Mutational analysis of an antibody Fv modelled against a RelE/StbE family toxin

The target is a bacterial RelE/StbE family addiction module toxin, with the sequence: MIKSFADSETEKIWKGYKSSKLPPEIHKRAFAKLLIINSAEKEDDLRIPPGNKFEHLLGDLKDYYSIRINNQWRIQFKFLNNEAYEVQIVDYH

The starting binder is an antibody Fv, with the sequence: VH: EVQLLESGGGLVQPGGSLRLSCAASGFTFLPILLSWVRQAPGKGLELVSDIEDSSLDGATYYSDSVKDRFTISRDDSKNTLYLQMNSLRAEDTAVYYCTVLTLRYGTYWGQGTLVTVSS VL: DIQLTQSPSSLSASVGDRVTITCRASQSLAGYGSNLLHWYQQKPGKAPKLLIYRISNLQSGVPSRFSGSGSGTDFTLTISSLQPEDFATYYCQHYDKDHATFGGGTKVEIK

The site runs from a helical stretch of the target bearing Arg29, Ala32, Lys33, Leu35, Ile36 and Ser39, through the charged residues Glu41 to Arg47, to Ile48, Pro49, Pro50 and Gly51. Arg68 lies on a nearby strand. In the starting model, VH covers the first helix and Pro49 and reaches Asp45, while VL faces Glu41 to Pro50.

All structures and binding outcomes here are computational estimates, and none has been measured. Each design is made from, and compared with, the best one so far, called the reference. Binder residues are marked VH or VL and numbered sequentially along each chain, not by an antibody numbering scheme. Residues without a chain label belong to the target.

(1) The first design carries VL G33E in CDR-L1, where the glycine only grazes Asp44 and Arg47. Predicted affinity falls sharply, and the starting design remains the reference. The complex cannot be modelled with confidence, so no new contacts can be assigned. A carboxylate may be unwelcome so near Asp44, or the loop may depend on the flexibility of glycine.

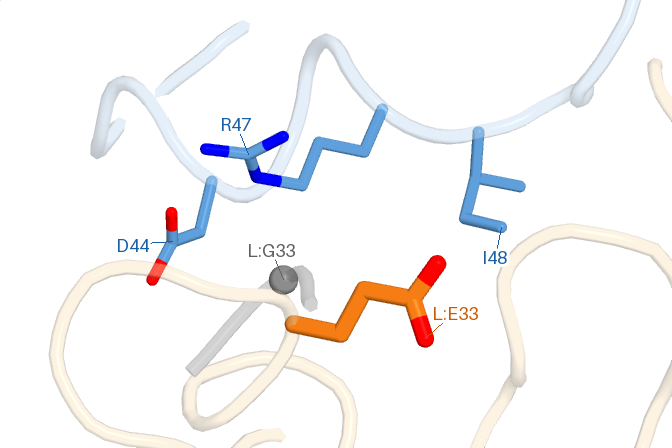
VL G33E near target Asp44, Arg47 and Ile48, with the old side chain in gray, the new one in orange and target residues in blue. These views use one predicted model apiece and draw its polar contacts as dashes; the discussion ignores those that don't recur across predictions.

(2) VL G31K replaces another CDR-L1 glycine, whose backbone hydrogen-bonds to Arg47. This design is predicted to bind more tightly and becomes the reference. The lysine loses that bond and makes only marginal contact with Arg47. However, VL Asn35 gains a hydrogen bond to Asp44, and VH Tyr105 moves its hydrogen bond from the backbone of Asp45 to the side chain. The benefit therefore seems indirect, perhaps arising from a resettled loop or from added positive charge near an acidic surface.

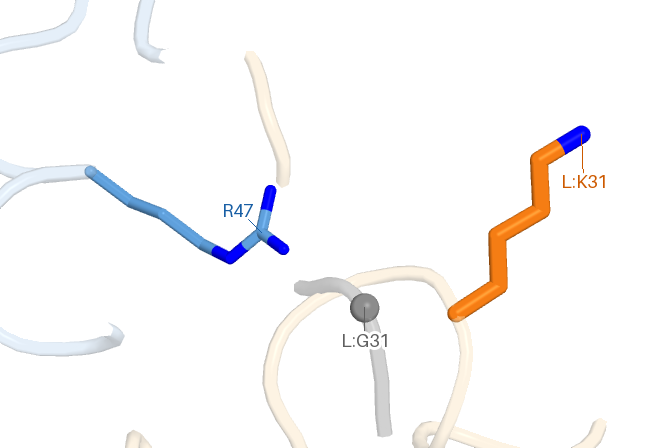
VL G31K beside target Arg47.

(3) In CDR-L3, VL D98F puts an aromatic ring in place of an aspartate that lightly touches Pro50. The predicted effect is strongly negative, and the mutation is discarded. The phenylalanine does rest against Pro50, but VL Asn35 loses its bond to Asp44, VL Leu36 leaves Arg47, and VH Tyr105 returns to the backbone of Asp45. The bulky ring probably gains its local contact by displacing the rest of the interface.

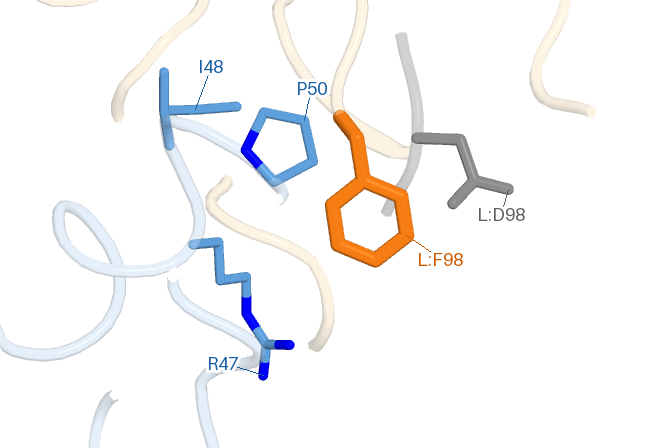
VL D98F with target Arg47, Ile48 and Pro50.

(4) This design combines VL Y32F and VL L36D in CDR-L1. The tyrosine skims Arg47, while the leucine lies against Asp44, Arg47 and Ile48. The pair is predicted to bind much more weakly, and neither mutation is kept. The phenylalanine remains peripheral, and the aspartate retains only faint contact with Asp44 and Ile48. Hydrogen bonds from VH Tyr105 to Asp45 and from VL Asn35 to Asp44 disappear, as does the packing of VL Arg54 on Glu41. Replacing a hydrophobic contact with negative charge beside Asp44 is a plausible cause, although the two mutations are not separated.

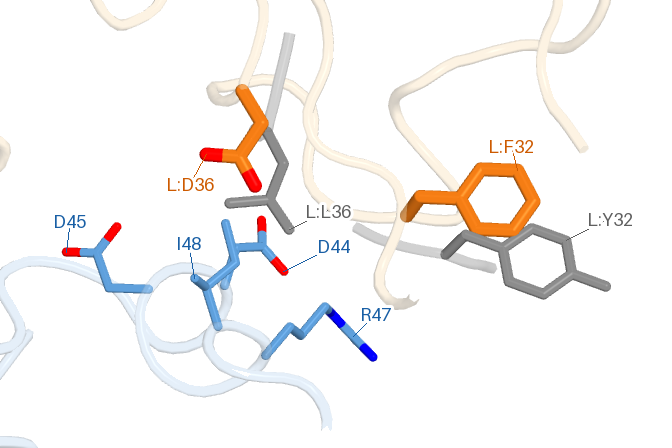
VL L36D and VL Y32F with target Asp44, Asp45, Arg47 and Ile48.

(5) VL S34A removes the hydroxyl from a CDR-L1 serine that, in the current reference, only brushes Asp44. Predicted affinity is essentially unchanged, and the serine stays. Alanine makes the same slight contact, and VH Ile32 loses its contact with Ile36 at no evident cost. The hydroxyl appears to contribute little.

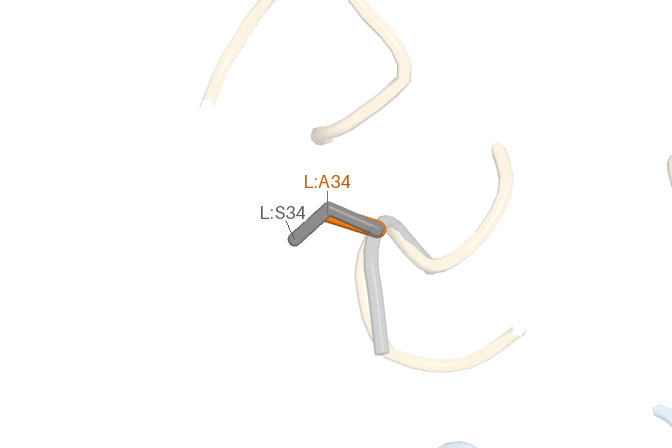
VL S34A, with no target residue close enough to be drawn.

(6) VL G33E is now made in the presence of VL G31K, with the glycine still at the fringe of Asp44 and Arg47. The design is predicted to bind far more weakly and is set aside. This time the model places the glutamate against Asp44 and close to the like charge of Glu43. The VL Asn35 bond to Asp44 is lost, along with the contacts of VL Leu36 with Arg47 and VH Ile32 with Ile36. Repulsion from this acidic patch would account for both this result and design 1.

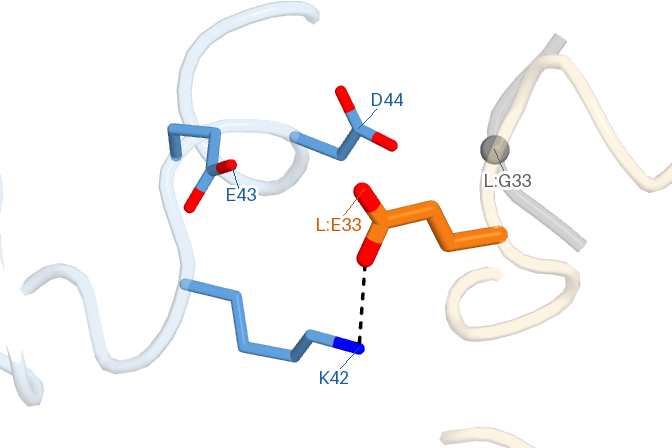
VL G33E near target Lys42, Glu43 and Asp44, with the old binder laid onto the new pose.

(7) VL R54H alters a CDR-L2 arginine that packs against Glu41 and Asp45 and forms salt bridges with them. Predicted affinity rises, and this design becomes the reference. The histidine gives up the salt bridges, but it sits against Glu41 and Lys42 and hydrogen-bonds to Asp45. In CDR-L1, VL Ser34 and VL Asn35 gain backbone hydrogen bonds with Asp44, and VL Asn35 also packs on Lys42. The shorter side chain may let VL settle closer to the target, so that a broader polar network outweighs the lost ion pairs.

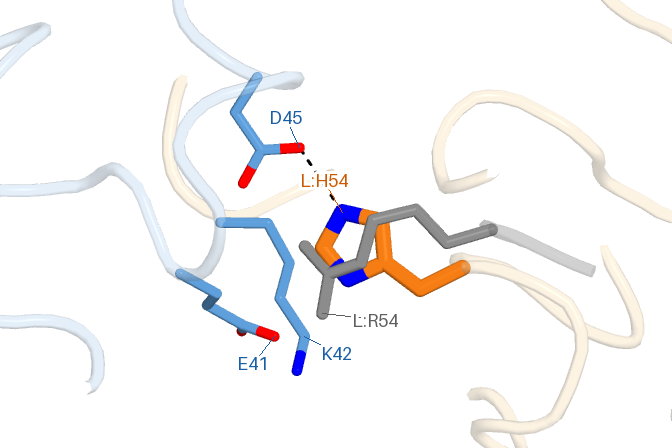
VL R54H with target Glu41, Lys42 and Asp45.

(8) VH D57G and VL D98N are introduced together. The VH aspartate, in CDR-H2, forms salt bridges with Arg29, Lys33 and Arg68 and contacts Gly51, while the VL aspartate now packs on Pro50. The predicted effect is neutral, and the reference stands. The glycine scarcely reaches Arg29, VH Leu56 loses its backbone bond to that residue, and VH Ile32 leaves Ile36. The asparagine keeps Pro50 and adds Arg47. From this design alone, the mutations could be individually harmless or could offset each other.

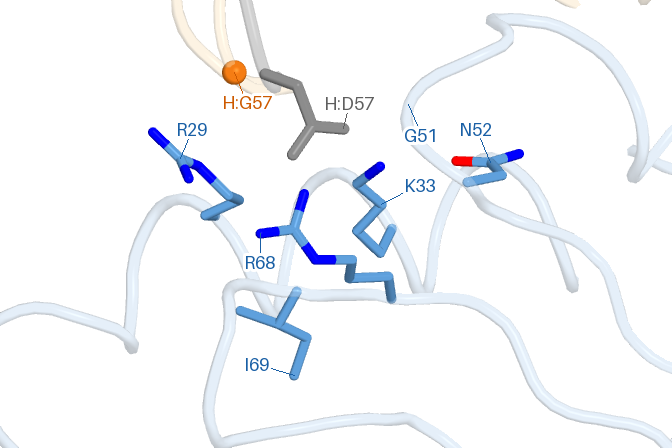
VH D57G with target Arg29, Lys33, Gly51 and Arg68 among the residues drawn.

(9) The next design pairs VH L56F with VL Y95F. The leucine, in CDR-H2, lies across Ala32, Lys33, Ile36 and Pro49 and hydrogen-bonds to Arg29 through its backbone. The tyrosine, in CDR-L3, rests on Ile48. Binding is predicted to stay about the same, so neither mutation is retained. Both phenylalanines reproduce the contacts of the residues they replace, while VH Glu52 gains Pro50 and VH Ile32 loses Ile36. This suggests that both positions mainly supply nonpolar surface, though neither mutation is examined alone.

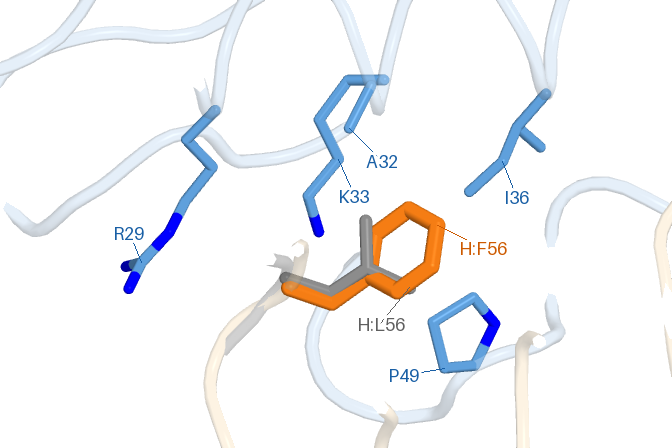
VH L56F with target Arg29, Ala32, Lys33, Ile36 and Pro49.

(10) VL D98N is made on its own, removing the charge from the aspartate that lies against Pro50. Predicted affinity holds steady, and the reference is unchanged. The asparagine again contacts both Arg47 and Pro50. Taken with design 3, this implies that size matters more than charge at this position.

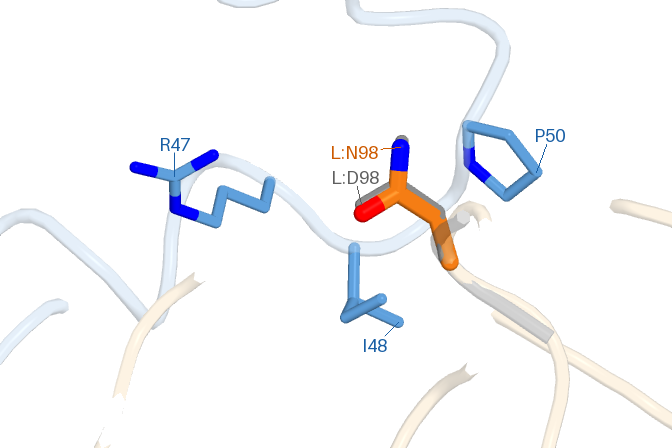
VL D98N with target Arg47, Ile48 and Pro50.

(11) VH D57G alone removes the carboxylate that pairs with Arg29, Lys33 and Arg68. There is no appreciable predicted effect, and the aspartate is retained. Only a glancing contact with Arg29 survives, and the VH Leu56 backbone bond is again lost. The contacts do not explain this tolerance, although salt bridges at a protein surface often barely repay the cost of shedding water. Design 8 thus appears to combine two neutral mutations.

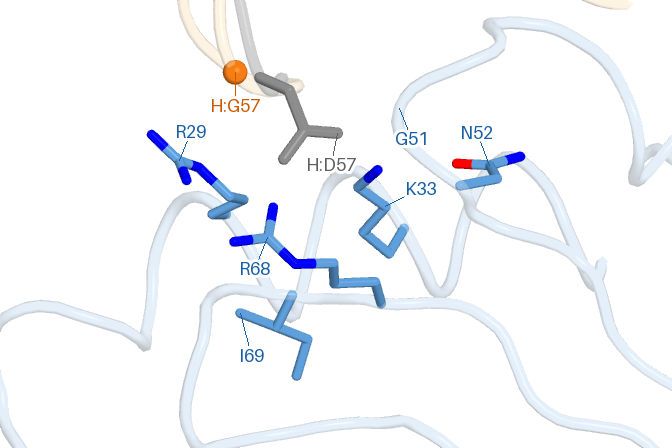
VH D57G shown with target residues including Arg29, Lys33, Gly51 and Arg68.

(12) VL Y95N exchanges the aromatic ring on Ile48 for a small polar amide. The design is predicted to bind more weakly and is not carried forward. The asparagine still touches Ile48, but VL Ser34 loses its backbone bond to Asp44 and VL Asn35 comes away from Lys42. Since phenylalanine is tolerated in design 9, the ring probably matters more than the hydroxyl, both covering Ile48 and supporting CDR-L1.

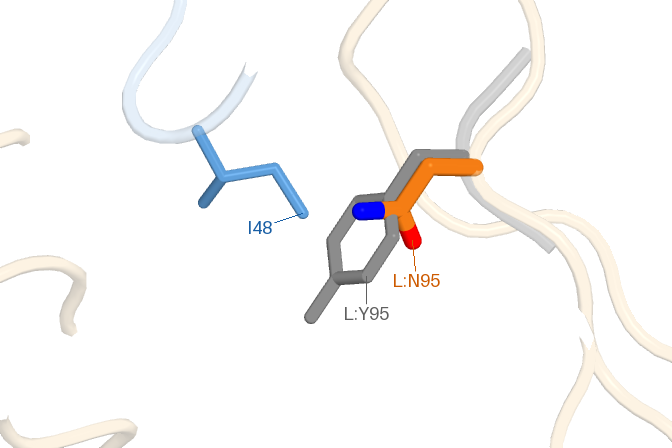
VL Y95N beside target Ile48.

(13) VL N35V replaces the CDR-L1 asparagine that packs on Lys42 and Asp44 and engages the latter through backbone and side-chain hydrogen bonds. Predicted affinity falls, so the asparagine stays. The valine makes no stable contact with the target. Its branched, nonpolar side chain cannot replace the amide's hydrogen bonding and is likely a poor match for this charged surface.

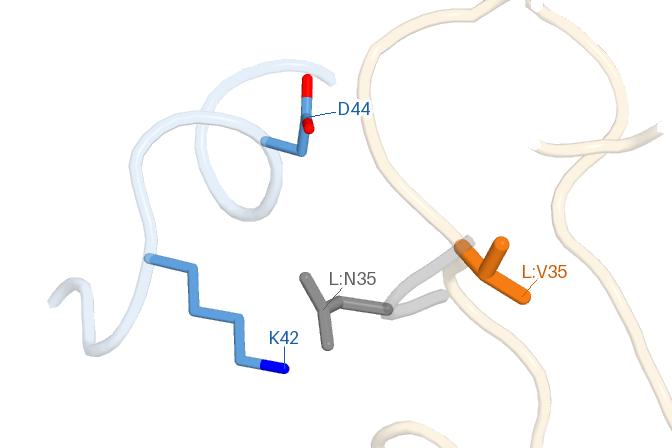
VL N35V with target Lys42 and Asp44.

(14) VL Y53H changes a framework tyrosine that makes only slight contact with Glu41. The predicted effect is negative, and the mutation is dropped. The histidine has no persistent target contact, and the CDR-L1 interactions gained in design 7, the backbone bonds with Asp44 and the packing on Lys42, all vanish. The tyrosine may therefore help to position the binding loops despite touching so little of the target.

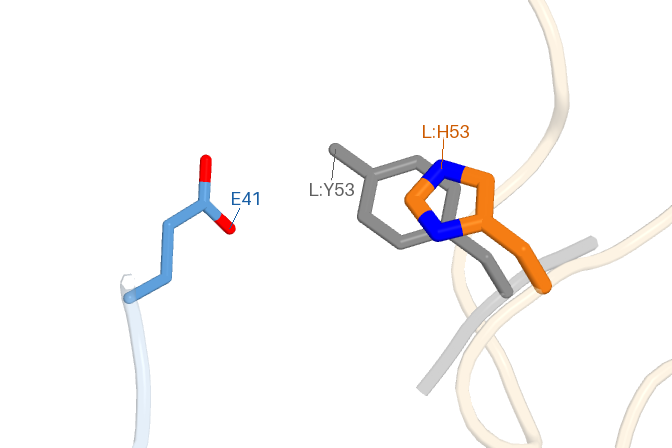
VL Y53H near target Glu41.

(15) VH E52D is combined with VL Y32F. The glutamate, in CDR-H2, packs on Pro49 and hydrogen-bonds to the backbone of Gly51, while the tyrosine just reaches Arg47. This design is predicted to bind more weakly, leaving the reference in place. Both new residues preserve the old contacts, and only the packing of VL Asp98 on Pro50 is lost, which offers little explanation. VL Y32F also occurs in design 4, but it is never made alone and cannot be held responsible.

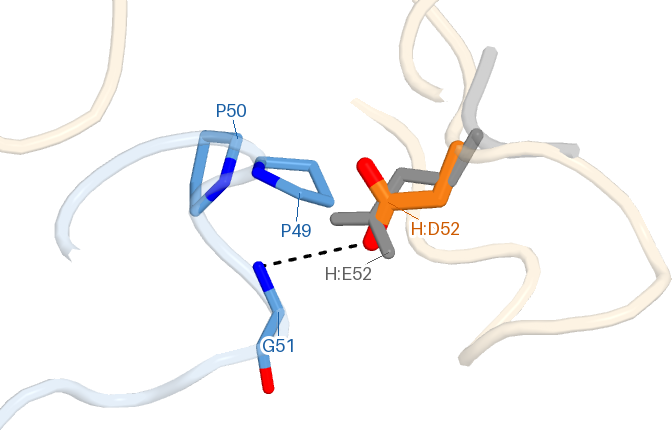
VH E52D with target Pro49, Pro50 and Gly51.

(16) VH Y105R accompanies VL N57S. The tyrosine, in CDR-H3, packs against Asp45 and hydrogen-bonds to it, while the asparagine, in CDR-L2, grazes Glu41. The predicted effect is positive, and both mutations enter the reference. The arginine turns to Glu41, packing against it and forming a salt bridge. The serine has no lasting target contact, and VH Leu56 loses Pro49. Restoring a charged partner to Glu41, which lost one in design 7, is an attractive explanation, but the contribution of each mutation is unresolved.

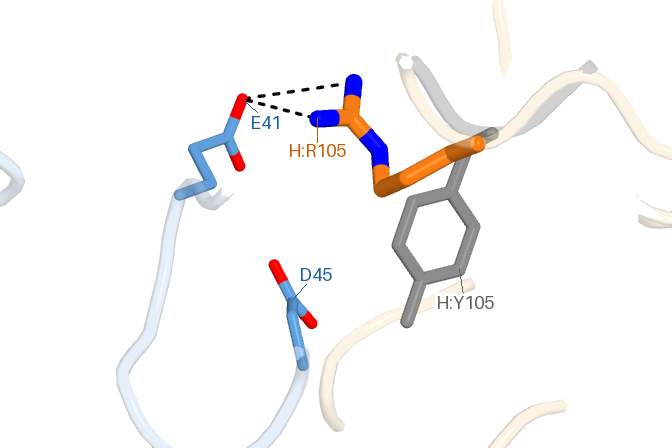
VH Y105R with target Glu41 and Asp45.

Design 16 is the best overall, carrying VH Y105R with VL G31K, R54H and N57S. Its interface is modelled with confidence, and it is predicted to bind far more tightly than the starting design.

Its sequence is: VH: EVQLLESGGGLVQPGGSLRLSCAASGFTFLPILLSWVRQAPGKGLELVSDIEDSSLDGATYYSDSVKDRFTISRDDSKNTLYLQMNSLRAEDTAVYYCTVLTLRRGTYWGQGTLVTVSS VL: DIQLTQSPSSLSASVGDRVTITCRASQSLAKYGSNLLHWYQQKPGKAPKLLIYHISSLQSGVPSRFSGSGSGTDFTLTISSLQPEDFATYYCQHYDKDHATFGGGTKVEIK

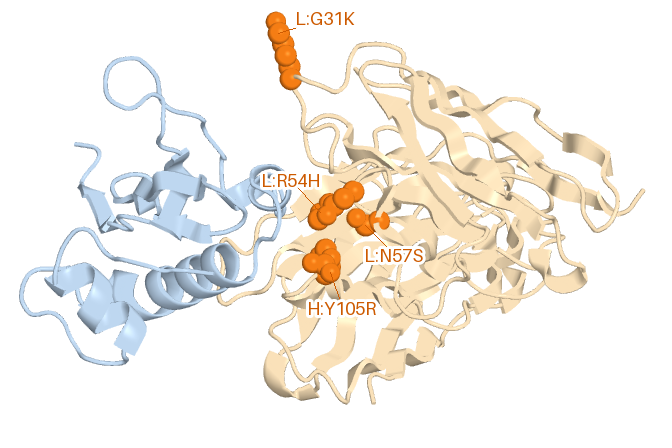
The final complex, with the target in pale blue, the binder in pale orange and the side chains that differ from the start as orange spheres.

The predictions favor a binder that meets the acidic stretch from Glu41 to Asp45 with hydrogen-bonding and basic side chains. Asparagine at VL 35 engages Asp44, assisted by the backbone of VL Ser34, and histidine at VL 54 serves Asp45 and Lys42 better than arginine does. Arginine at VH 105, introduced together with serine at VL 57, pairs with Glu41. Lysine at VL 31 and tyrosine at VL 53 seem to support this network indirectly.

Around it, the models favor nonpolar cover, with leucine at VL 36 and an aromatic ring at VL 95 over Ile48, and leucine or apparently phenylalanine at VH 56 against Ala32 and Ile36. VH Ile32 and VH Leu103 add packing around Ile36 but are never varied. Glutamate at VH 52, which holds Pro49 and Gly51, is best retained, although it is only changed as part of a pair.

The predictions disfavor acidic residues near Glu43 and Asp44, clearly at VL 33 and probably at VL 36, as well as a bulky ring at VL 98, valine at VL 35 and a small polar residue at VL 95. The VL Ser34 hydroxyl, the charge at VL 98 and even the salt bridges of VH Asp57 appear dispensable. On this target, predicted gains and losses often follow how well CDR-L1 stays seated on Asp44, more than the contacts of the mutated residue itself.